# Substitutions in a minibinder against TsaE

The target is the tRNA threonylcarbamoyladenosine biosynthesis protein TsaE from the Terrabacteria group.

Target sequence: MQLTTETEEETKTLAEGLAVALEAGDIISLTGDLGAGKTRFVQGLADGLGIKKPVTSPTFTIIKQYDDGRLPLYHFDVYRLNGPSDLRALGYEEYFFGDGITVIEWGDKINDLLPPDHLTIEFHRTTESVNRRTLVFTSRGQRSEQLKKVLEHE

Starting minibinder sequence: MSEFERISERLGDLMRRVRRQAAKQAEKMKSLEELLKFLQKVVVRMLGVDPEVAERFIEFLRENFSLEFLKEVMKTGDVSKIREKAREAQ

This is the structural model for those sequences.
């Protein structure tokens, strides 16, 4: 499935809509080049969850947790990951097993470590517009397919 | 190794890797059905077991084990008795 957004605000609004349907244990993998809109999407998810704290990518710390919304948000950025052992040392599976939502920027770098059932969102820029983004959604199981269908009815 | 025995071993391994969260989840479970719904989600979503196979595995757990026993398995990751019963069932 593919959607197009014309502005950063549309990207955030799309993510806000998805956040309404999120449940504990849901996992979203975000891929795409630097500046393609991944962090804006996470900010939209956080807004939809009612998180009031500023959301920034945890590029240096790998993970940041937000607990002031409807569900905990576990925000990963694995861009600077040196290898799988760095992520294992953090006990990353605890977050997947927990009561919150996991969103992973650069998640294609750790595909083999992700649970089988996750939603992947690929962000593509175009030469037609500075702000236009094409978002490609891939479901990896029954739950991620349900999430993808929420966006189809939006 | 039987199908249910393999699932049990993988589930135990996962619980040992996420010991703190598994114990926290076990403490939240107030009924057998609540715990089994949670385990079904884990088996399918995290272990990738086919939904129909997972459903049969969950029924096997329901028929053979109490809430209290399964909560203890979540806390310890010790699936030895589940594996033993799985060998007898298959």
């Amino acid at each position: 499935m593919q959607l197009t957004t014309e502005t950063e605000e549309e990207t955030k609004t799309l993510a806000e809509g998805l956040a309404v349907a999120l449940e504990a244990g849901d996992i979203i993998s975000l891929t795409g080049d630097l500046g393609a809109g991944k962090t804006r999407f996470v900010q939209g998810l956080a807004d939809g969850l009612g998180i009031k704290k500023p959301v920034t990518s945890p590029t240096f710390t790998i993970i940041k947790q937000y607990d002031d919304g409807r569900l905990p948000l576990y925000h990963f950025d694995v861009y600077r990951l040196n290898g799988p052992s760095d992520l294992r040392a953090l006990g990353y599976e605890e977050y997947f097993f927990g009561d919150g939502i996991t969103v992973i920027e650069w998640g294609d770098k750790i595909n083999d470590l992700l649970p089988p059932d996750h939603l992947t969102i690929e962000f593509h820029r175009t030469t037609e517009s500075v702000n236009r983004r094409t978002l490609v959604f891939t479901s990896r199981g029954q739950r991620s397919e349900q999430l993808k269908k929420v966006l189809e009815h939006e | 190794m039987s199908e249910f025995e393999r699932i049990s071993e993988r589930l135990g391994d996962l619980m040992r890797r996420v010991r703190r969260q598994a114990a926290k989840q076990a403490e939240k479970m107030k009924s057998l059905e609540e715990l089994l719904k949670f385990l079904q989600k884990v088996v399918v979503r995290m272990l990738g077991v086919d939904p129909e196979v997972a459903e049969r595995f969950i029924e096997f757990l329901r028929e053979n084990f109490s809430l209290e026993f399964l909560k203890e398995v979540m806390k310890t990751g010790d699936v030895s008795k589940i594996r033993e019963k799985a060998r007898e069932a298959q």

All structures and effects described here are computed predictions, and none has been confirmed by experiment.

## Helix 3 beside target Asp117

Trial 1 makes the substitution R45F, and predicted affinity is far lower than for the starting design, the initial baseline. Binder Arg45 lies against target Asp117 and, despite their like charges, Arg143; it also forms a main-chain hydrogen bond with Asp117. The variant cannot be placed reliably on the target. Phenylalanine retains the backbone groups, so the loss probably reflects a rigid, uncharged ring in polar surroundings.

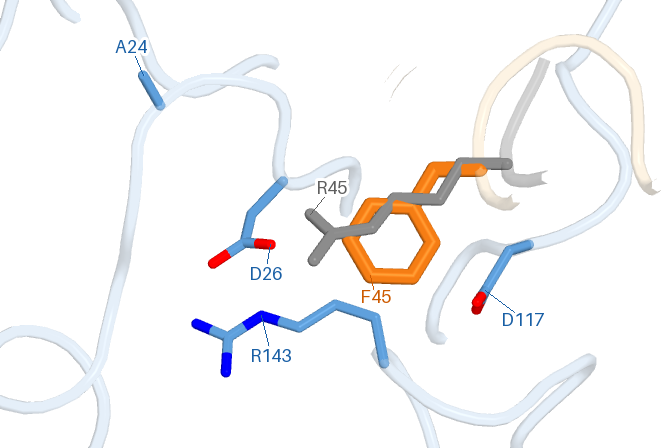
R45F near target Asp26, Asp117 and Arg143, with the old side chain gray, the new one orange and target residues blue. The close-ups each come from a single predicted structure, whose polar contacts are dashed; the discussion ignores those that don't recur across predictions.

## The junction of helices 1 and 2 and the Phe97 pocket

Trial 2 combines V18M and Q21R and is predicted to bind much worse. In the baseline, binder Val18 sits in a loop against target Glu93, Glu94 and Phe97. Binder Gln21, in helix 2, contacts target Phe97 and Gly98 and makes a backbone hydrogen bond with Glu94. Both replacements are longer and may crowd this region, but no dependable complex emerges and their effects cannot be separated.

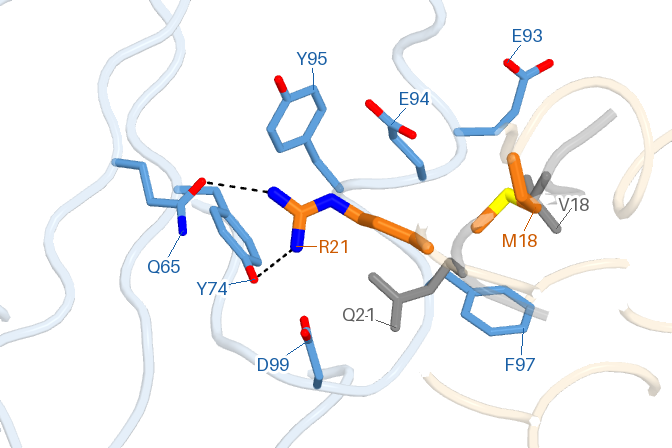
V18M and Q21R near target Glu93, Glu94, Phe97 and Asp99.

Trial 3, Q21Y alone, is strongly disfavored by the calculation. The binding mode becomes uncertain, suggesting that the space glutamine occupies beside target Phe97 and Gly98 accommodates a bulky ring poorly.

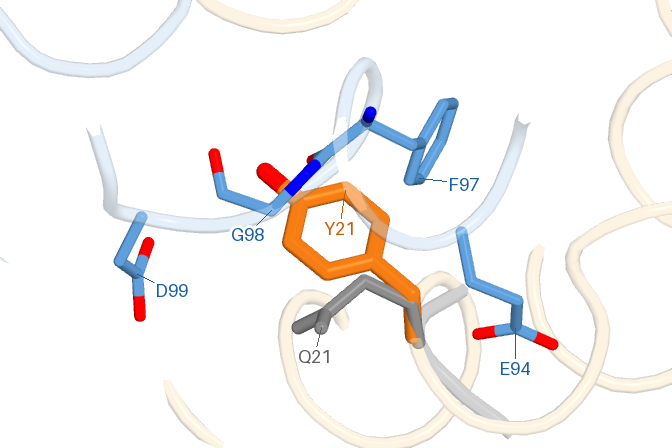
Q21Y laid onto the earlier design's pose, with target Glu94, Phe97, Gly98 and Asp99.

With A22G and F38W in trial 4, predicted affinity is lower. Binder Ala22 (helix 2) and Phe38 (helix 3) both contact target Phe97. Trp38 keeps that contact, whereas Gly22 only grazes the ring. Elsewhere in the binder, Gln25 loses its contact with the ring, Met15 gains one, and Arg20 gains a backbone hydrogen bond with target Glu94. The missing methyl group or the larger indole may reshape the pocket unfavorably.

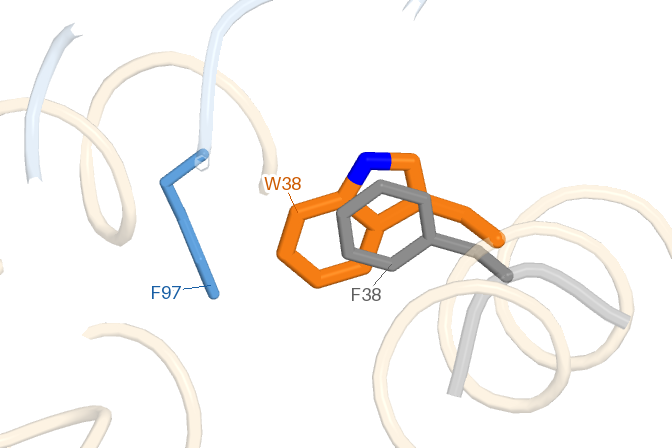
F38W beside target Phe97.

Trial 5 pairs Q21W with V42M, and the design is predicted to bind far worse. Binder Gln21 and Val42 meet target Phe97 from helices 2 and 3, respectively. Enlarging both leaves no reliable placement, consistent with crowding by either or both.

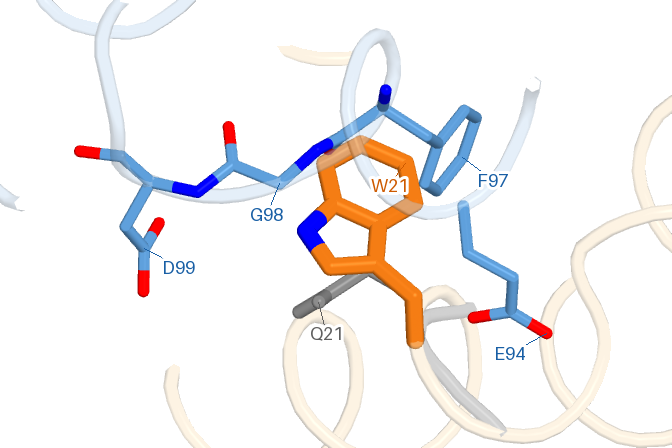
Q21W laid onto the earlier design's pose, with target Glu94, Phe97, Gly98 and Asp99.

R20N, in trial 6, leaves predicted affinity essentially unchanged, and the baseline stands. Arginine and asparagine at this helix 2 position both make only glancing contact with target Glu94, so the positive charge appears to contribute little in this design.

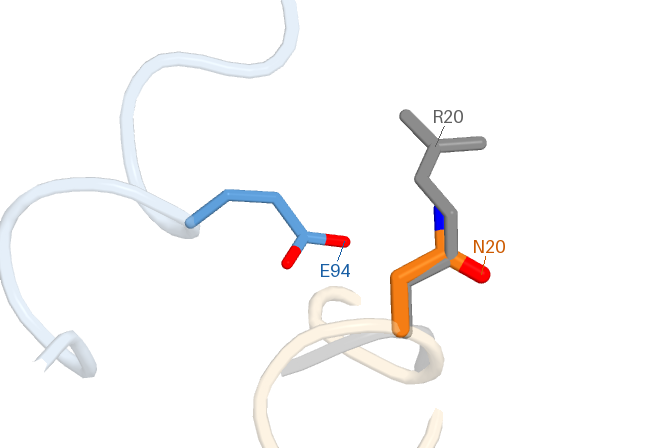
R20N near target Glu94.

For V18I with Q21L in trial 7, predicted affinity is much lower, and the complex is poorly defined. Isoleucine adds a carbon where binder Val18 meets target Glu93, Glu94 and Phe97, while leucine removes a polar group near Glu94 and Gly98. Either change could be responsible.

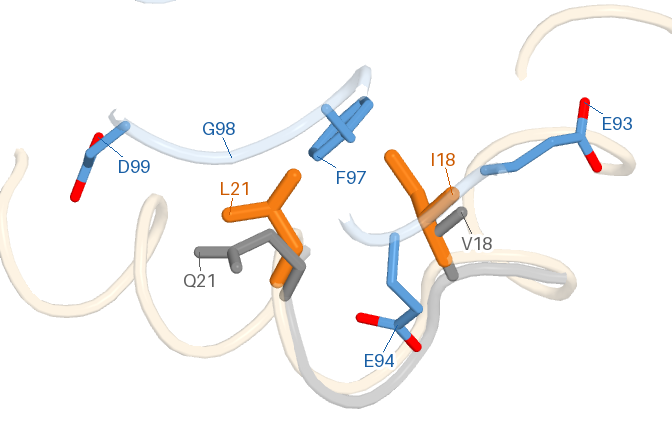
V18I and Q21L laid onto the earlier design's pose, with target Glu93, Glu94, Phe97, Gly98 and Asp99.

Trial 8 introduces Q21E and R83M and is favored by the calculation; both substitutions enter the baseline. Binder Glu21 keeps the contacts with target Phe97 and Gly98 and rests against Glu94, though without the backbone hydrogen bond. Its charge lies near target Glu94 and Asp99, which would ordinarily be repulsive, but binder Arg20 gains a salt bridge with Glu94. Position 83, in helix 6, has no consistent target contact before or after. Glutamate's glutamine-like shape may explain why it fits, although the gain cannot be assigned to either substitution alone.

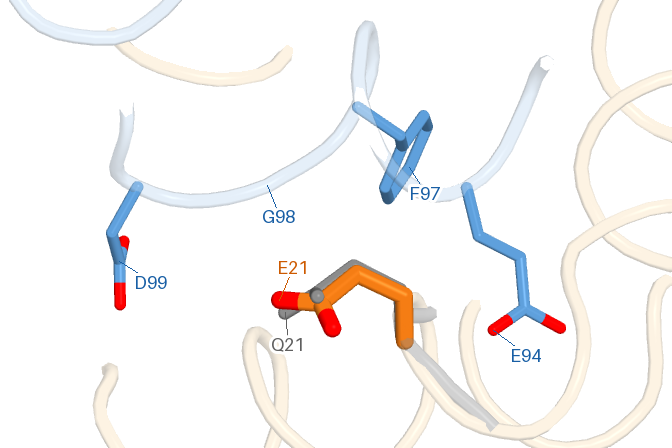
Q21E with target Glu94, Phe97, Gly98 and Asp99.

## The pocket and its acidic rim

In trial 9, Q25N with V42L is predicted to bind much worse than the new baseline. Binder Gln25, in helix 2, both contacts target Phe97 and hydrogen-bonds to Asp99, while binder Val42 adjoins the same ring. Asparagine may be too short for this double role, or leucine too large; the variant yields no trustworthy complex to distinguish them.

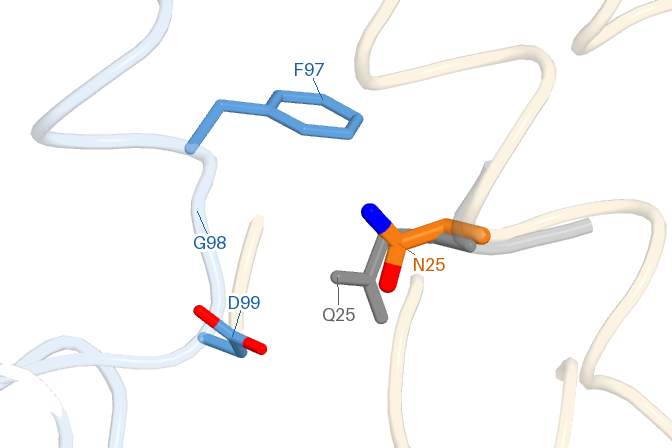
Q25N with target Phe97, Gly98 and Asp99.

The calculation strongly disfavors K24E with G48L in trial 10. Binder Lys24, in helix 2, has no persistent target contact, and loop residue Gly48 only brushes target Pro116, so the contacts do not explain why the binding mode becomes uncertain. Added negative charge near an acidic surface and the loss of glycine's backbone flexibility are both possible causes.

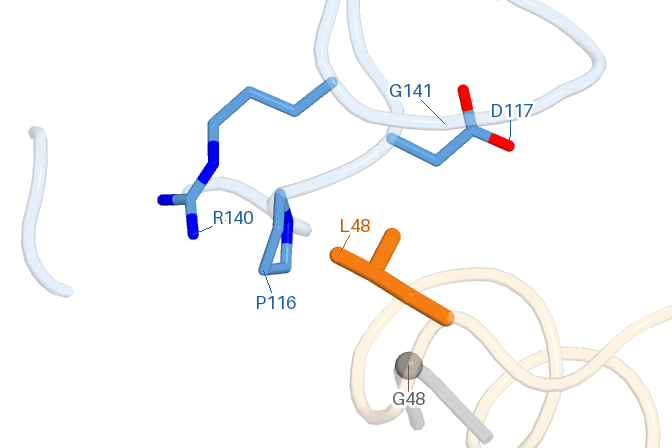
G48L near target Pro116, Asp117, Arg140 and Gly141.

Trial 11 tests R45Y, for which predicted affinity is far lower. In this baseline, binder Arg45 forms a salt bridge with target Asp26 in addition to its contacts with Asp117 and Arg143. Tyrosine, like phenylalanine, gives no reliable placement. A hydroxyl group thus seems a poor replacement for arginine's charge and flexible reach.

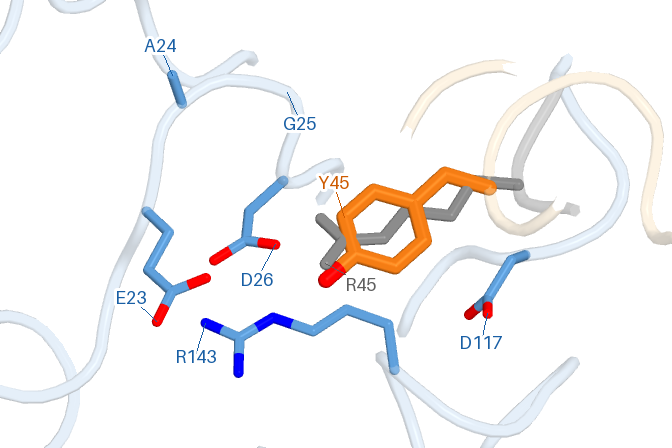
R45Y near target Asp26, Asp117 and Arg143.

Trial 12, V18R with K28D, is predicted to bind far worse, with no well-defined complex. Arginine could in principle pair with target Glu93 or Glu94, but it is much larger than the valine beside target Phe97. Aspartate replaces binder Lys28, the helix 2 salt-bridge partner of target Asp99, with a like charge. Both are plausible liabilities.

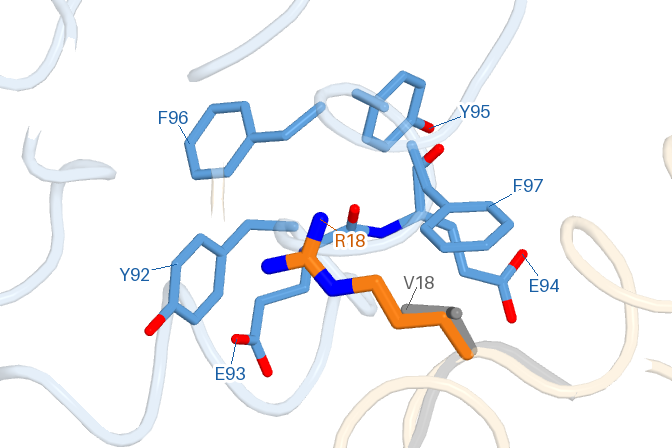
V18R laid onto the earlier design's pose, with target Glu93, Glu94, Phe96 and Phe97.

V18N alone, in trial 13, gives much lower predicted affinity and an uncertain binding mode. Asparagine is only a little larger than valine but is polar and branches differently. Position 18 therefore appears to need a compact, nonpolar surface against target Phe97, despite the neighboring glutamates.

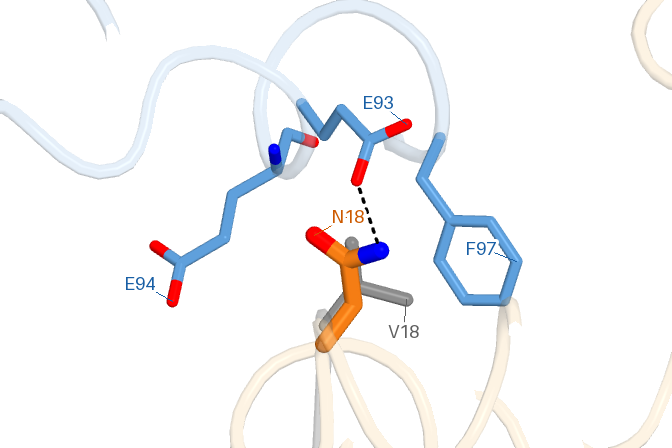
V18N with target Glu93, Glu94 and Phe97.

## The target backbone and the binder's outer helices

Trial 14 makes the single substitution K41R, is predicted to bind better, and becomes the baseline. Binder Lys41, in helix 3, hydrogen-bonds to the backbone of target Ala24. Arg41 keeps this bond and also reaches the backbone of target Phe97 and Gly98. Its broad guanidinium group can donate hydrogen bonds in several directions, which probably lets it bridge these separate stretches of the target.

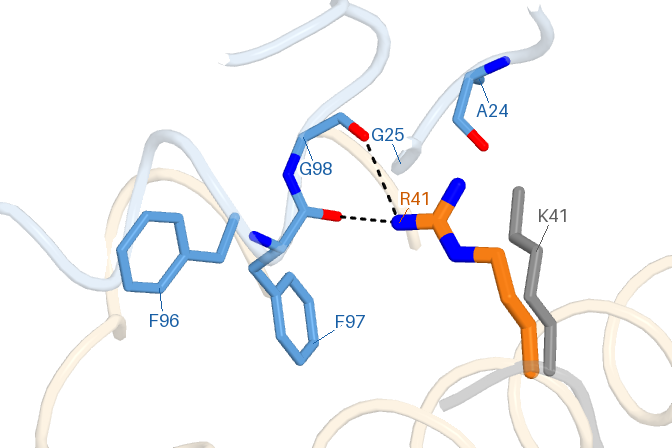
K41R with target Ala24, Phe97 and Gly98.

With N64E and I82L in trial 15, predicted affinity is about the same, and neither substitution is retained. These binder positions, in helices 4 and 6, make no lasting target contact in either design, consistent with the neutral outcome.

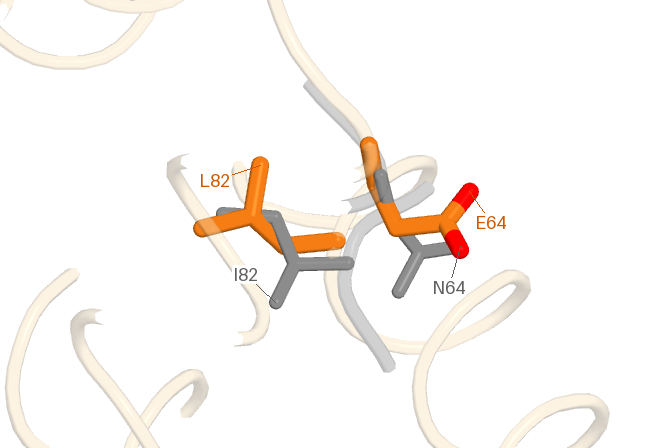
N64E and I82L, with no target residue close enough to be drawn.

Trial 16 combines V18T and R41A and is strongly disfavored by the calculation. Threonine preserves valine's shape but puts a hydroxyl near target Phe97, and alanine cannot supply the side-chain hydrogen bonds of binder Arg41. The variant cannot be placed reliably, and either change may account for this.

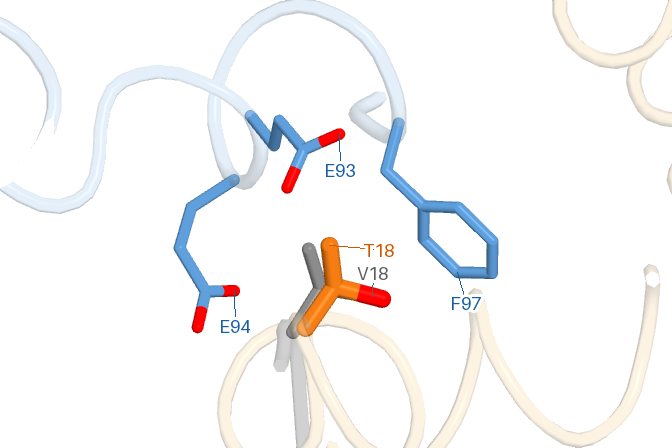
V18T with target Glu93, Glu94 and Phe97.

## The complete interface

The best design is that of trial 14, carrying Q21E, K41R and R83M. It is predicted to bind far better than the starting design, and its interface is modelled with confidence.

Final minibinder sequence: MSEFERISERLGDLMRRVRREAAKQAEKMKSLEELLKFLQRVVVRMLGVDPEVAERFIEFLRENFSLEFLKEVMKTGDVSKIMEKAREAQ

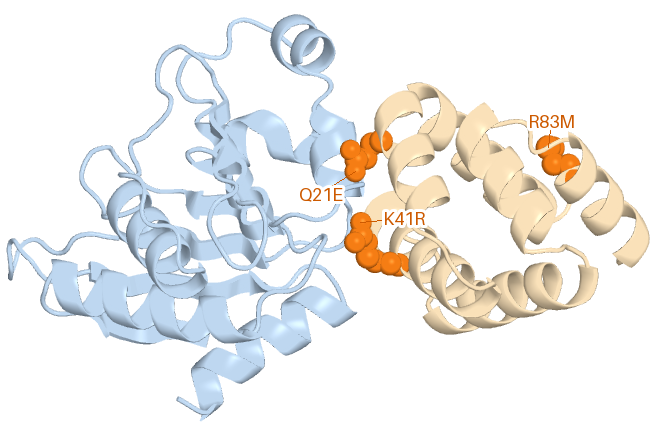
The final complex, with the target pale blue, the binder pale orange and side chains that differ from the start shown as orange spheres.

The predictions favor a close-fitting pocket around target Phe97, with a nonpolar lining of binder Leu14, Val18, Ala22, Phe38, Val42 and Met46, the last also contacting target Phe96. At the pocket's edge, they favor glutamate or glutamine at binder position 21, and a Gln25 long enough to touch the ring while bonding to target Asp99.

Around this core, the favored design presents long, basic side chains: binder Arg17 to target Glu93, Lys28 to Asp99, Arg45 to Asp26 and Asp117, and Arg41 to the backbone of Ala24, Phe97 and Gly98.

Single substitutions argue against aromatic residues at binder position 45, tyrosine at 21 and asparagine at 18. Paired substitutions suggest, less certainly, avoiding extra bulk at 18, 21, 38, 42 and 48, shorter side chains at 22, 25 and 41, and acidic residues at 24 and 28.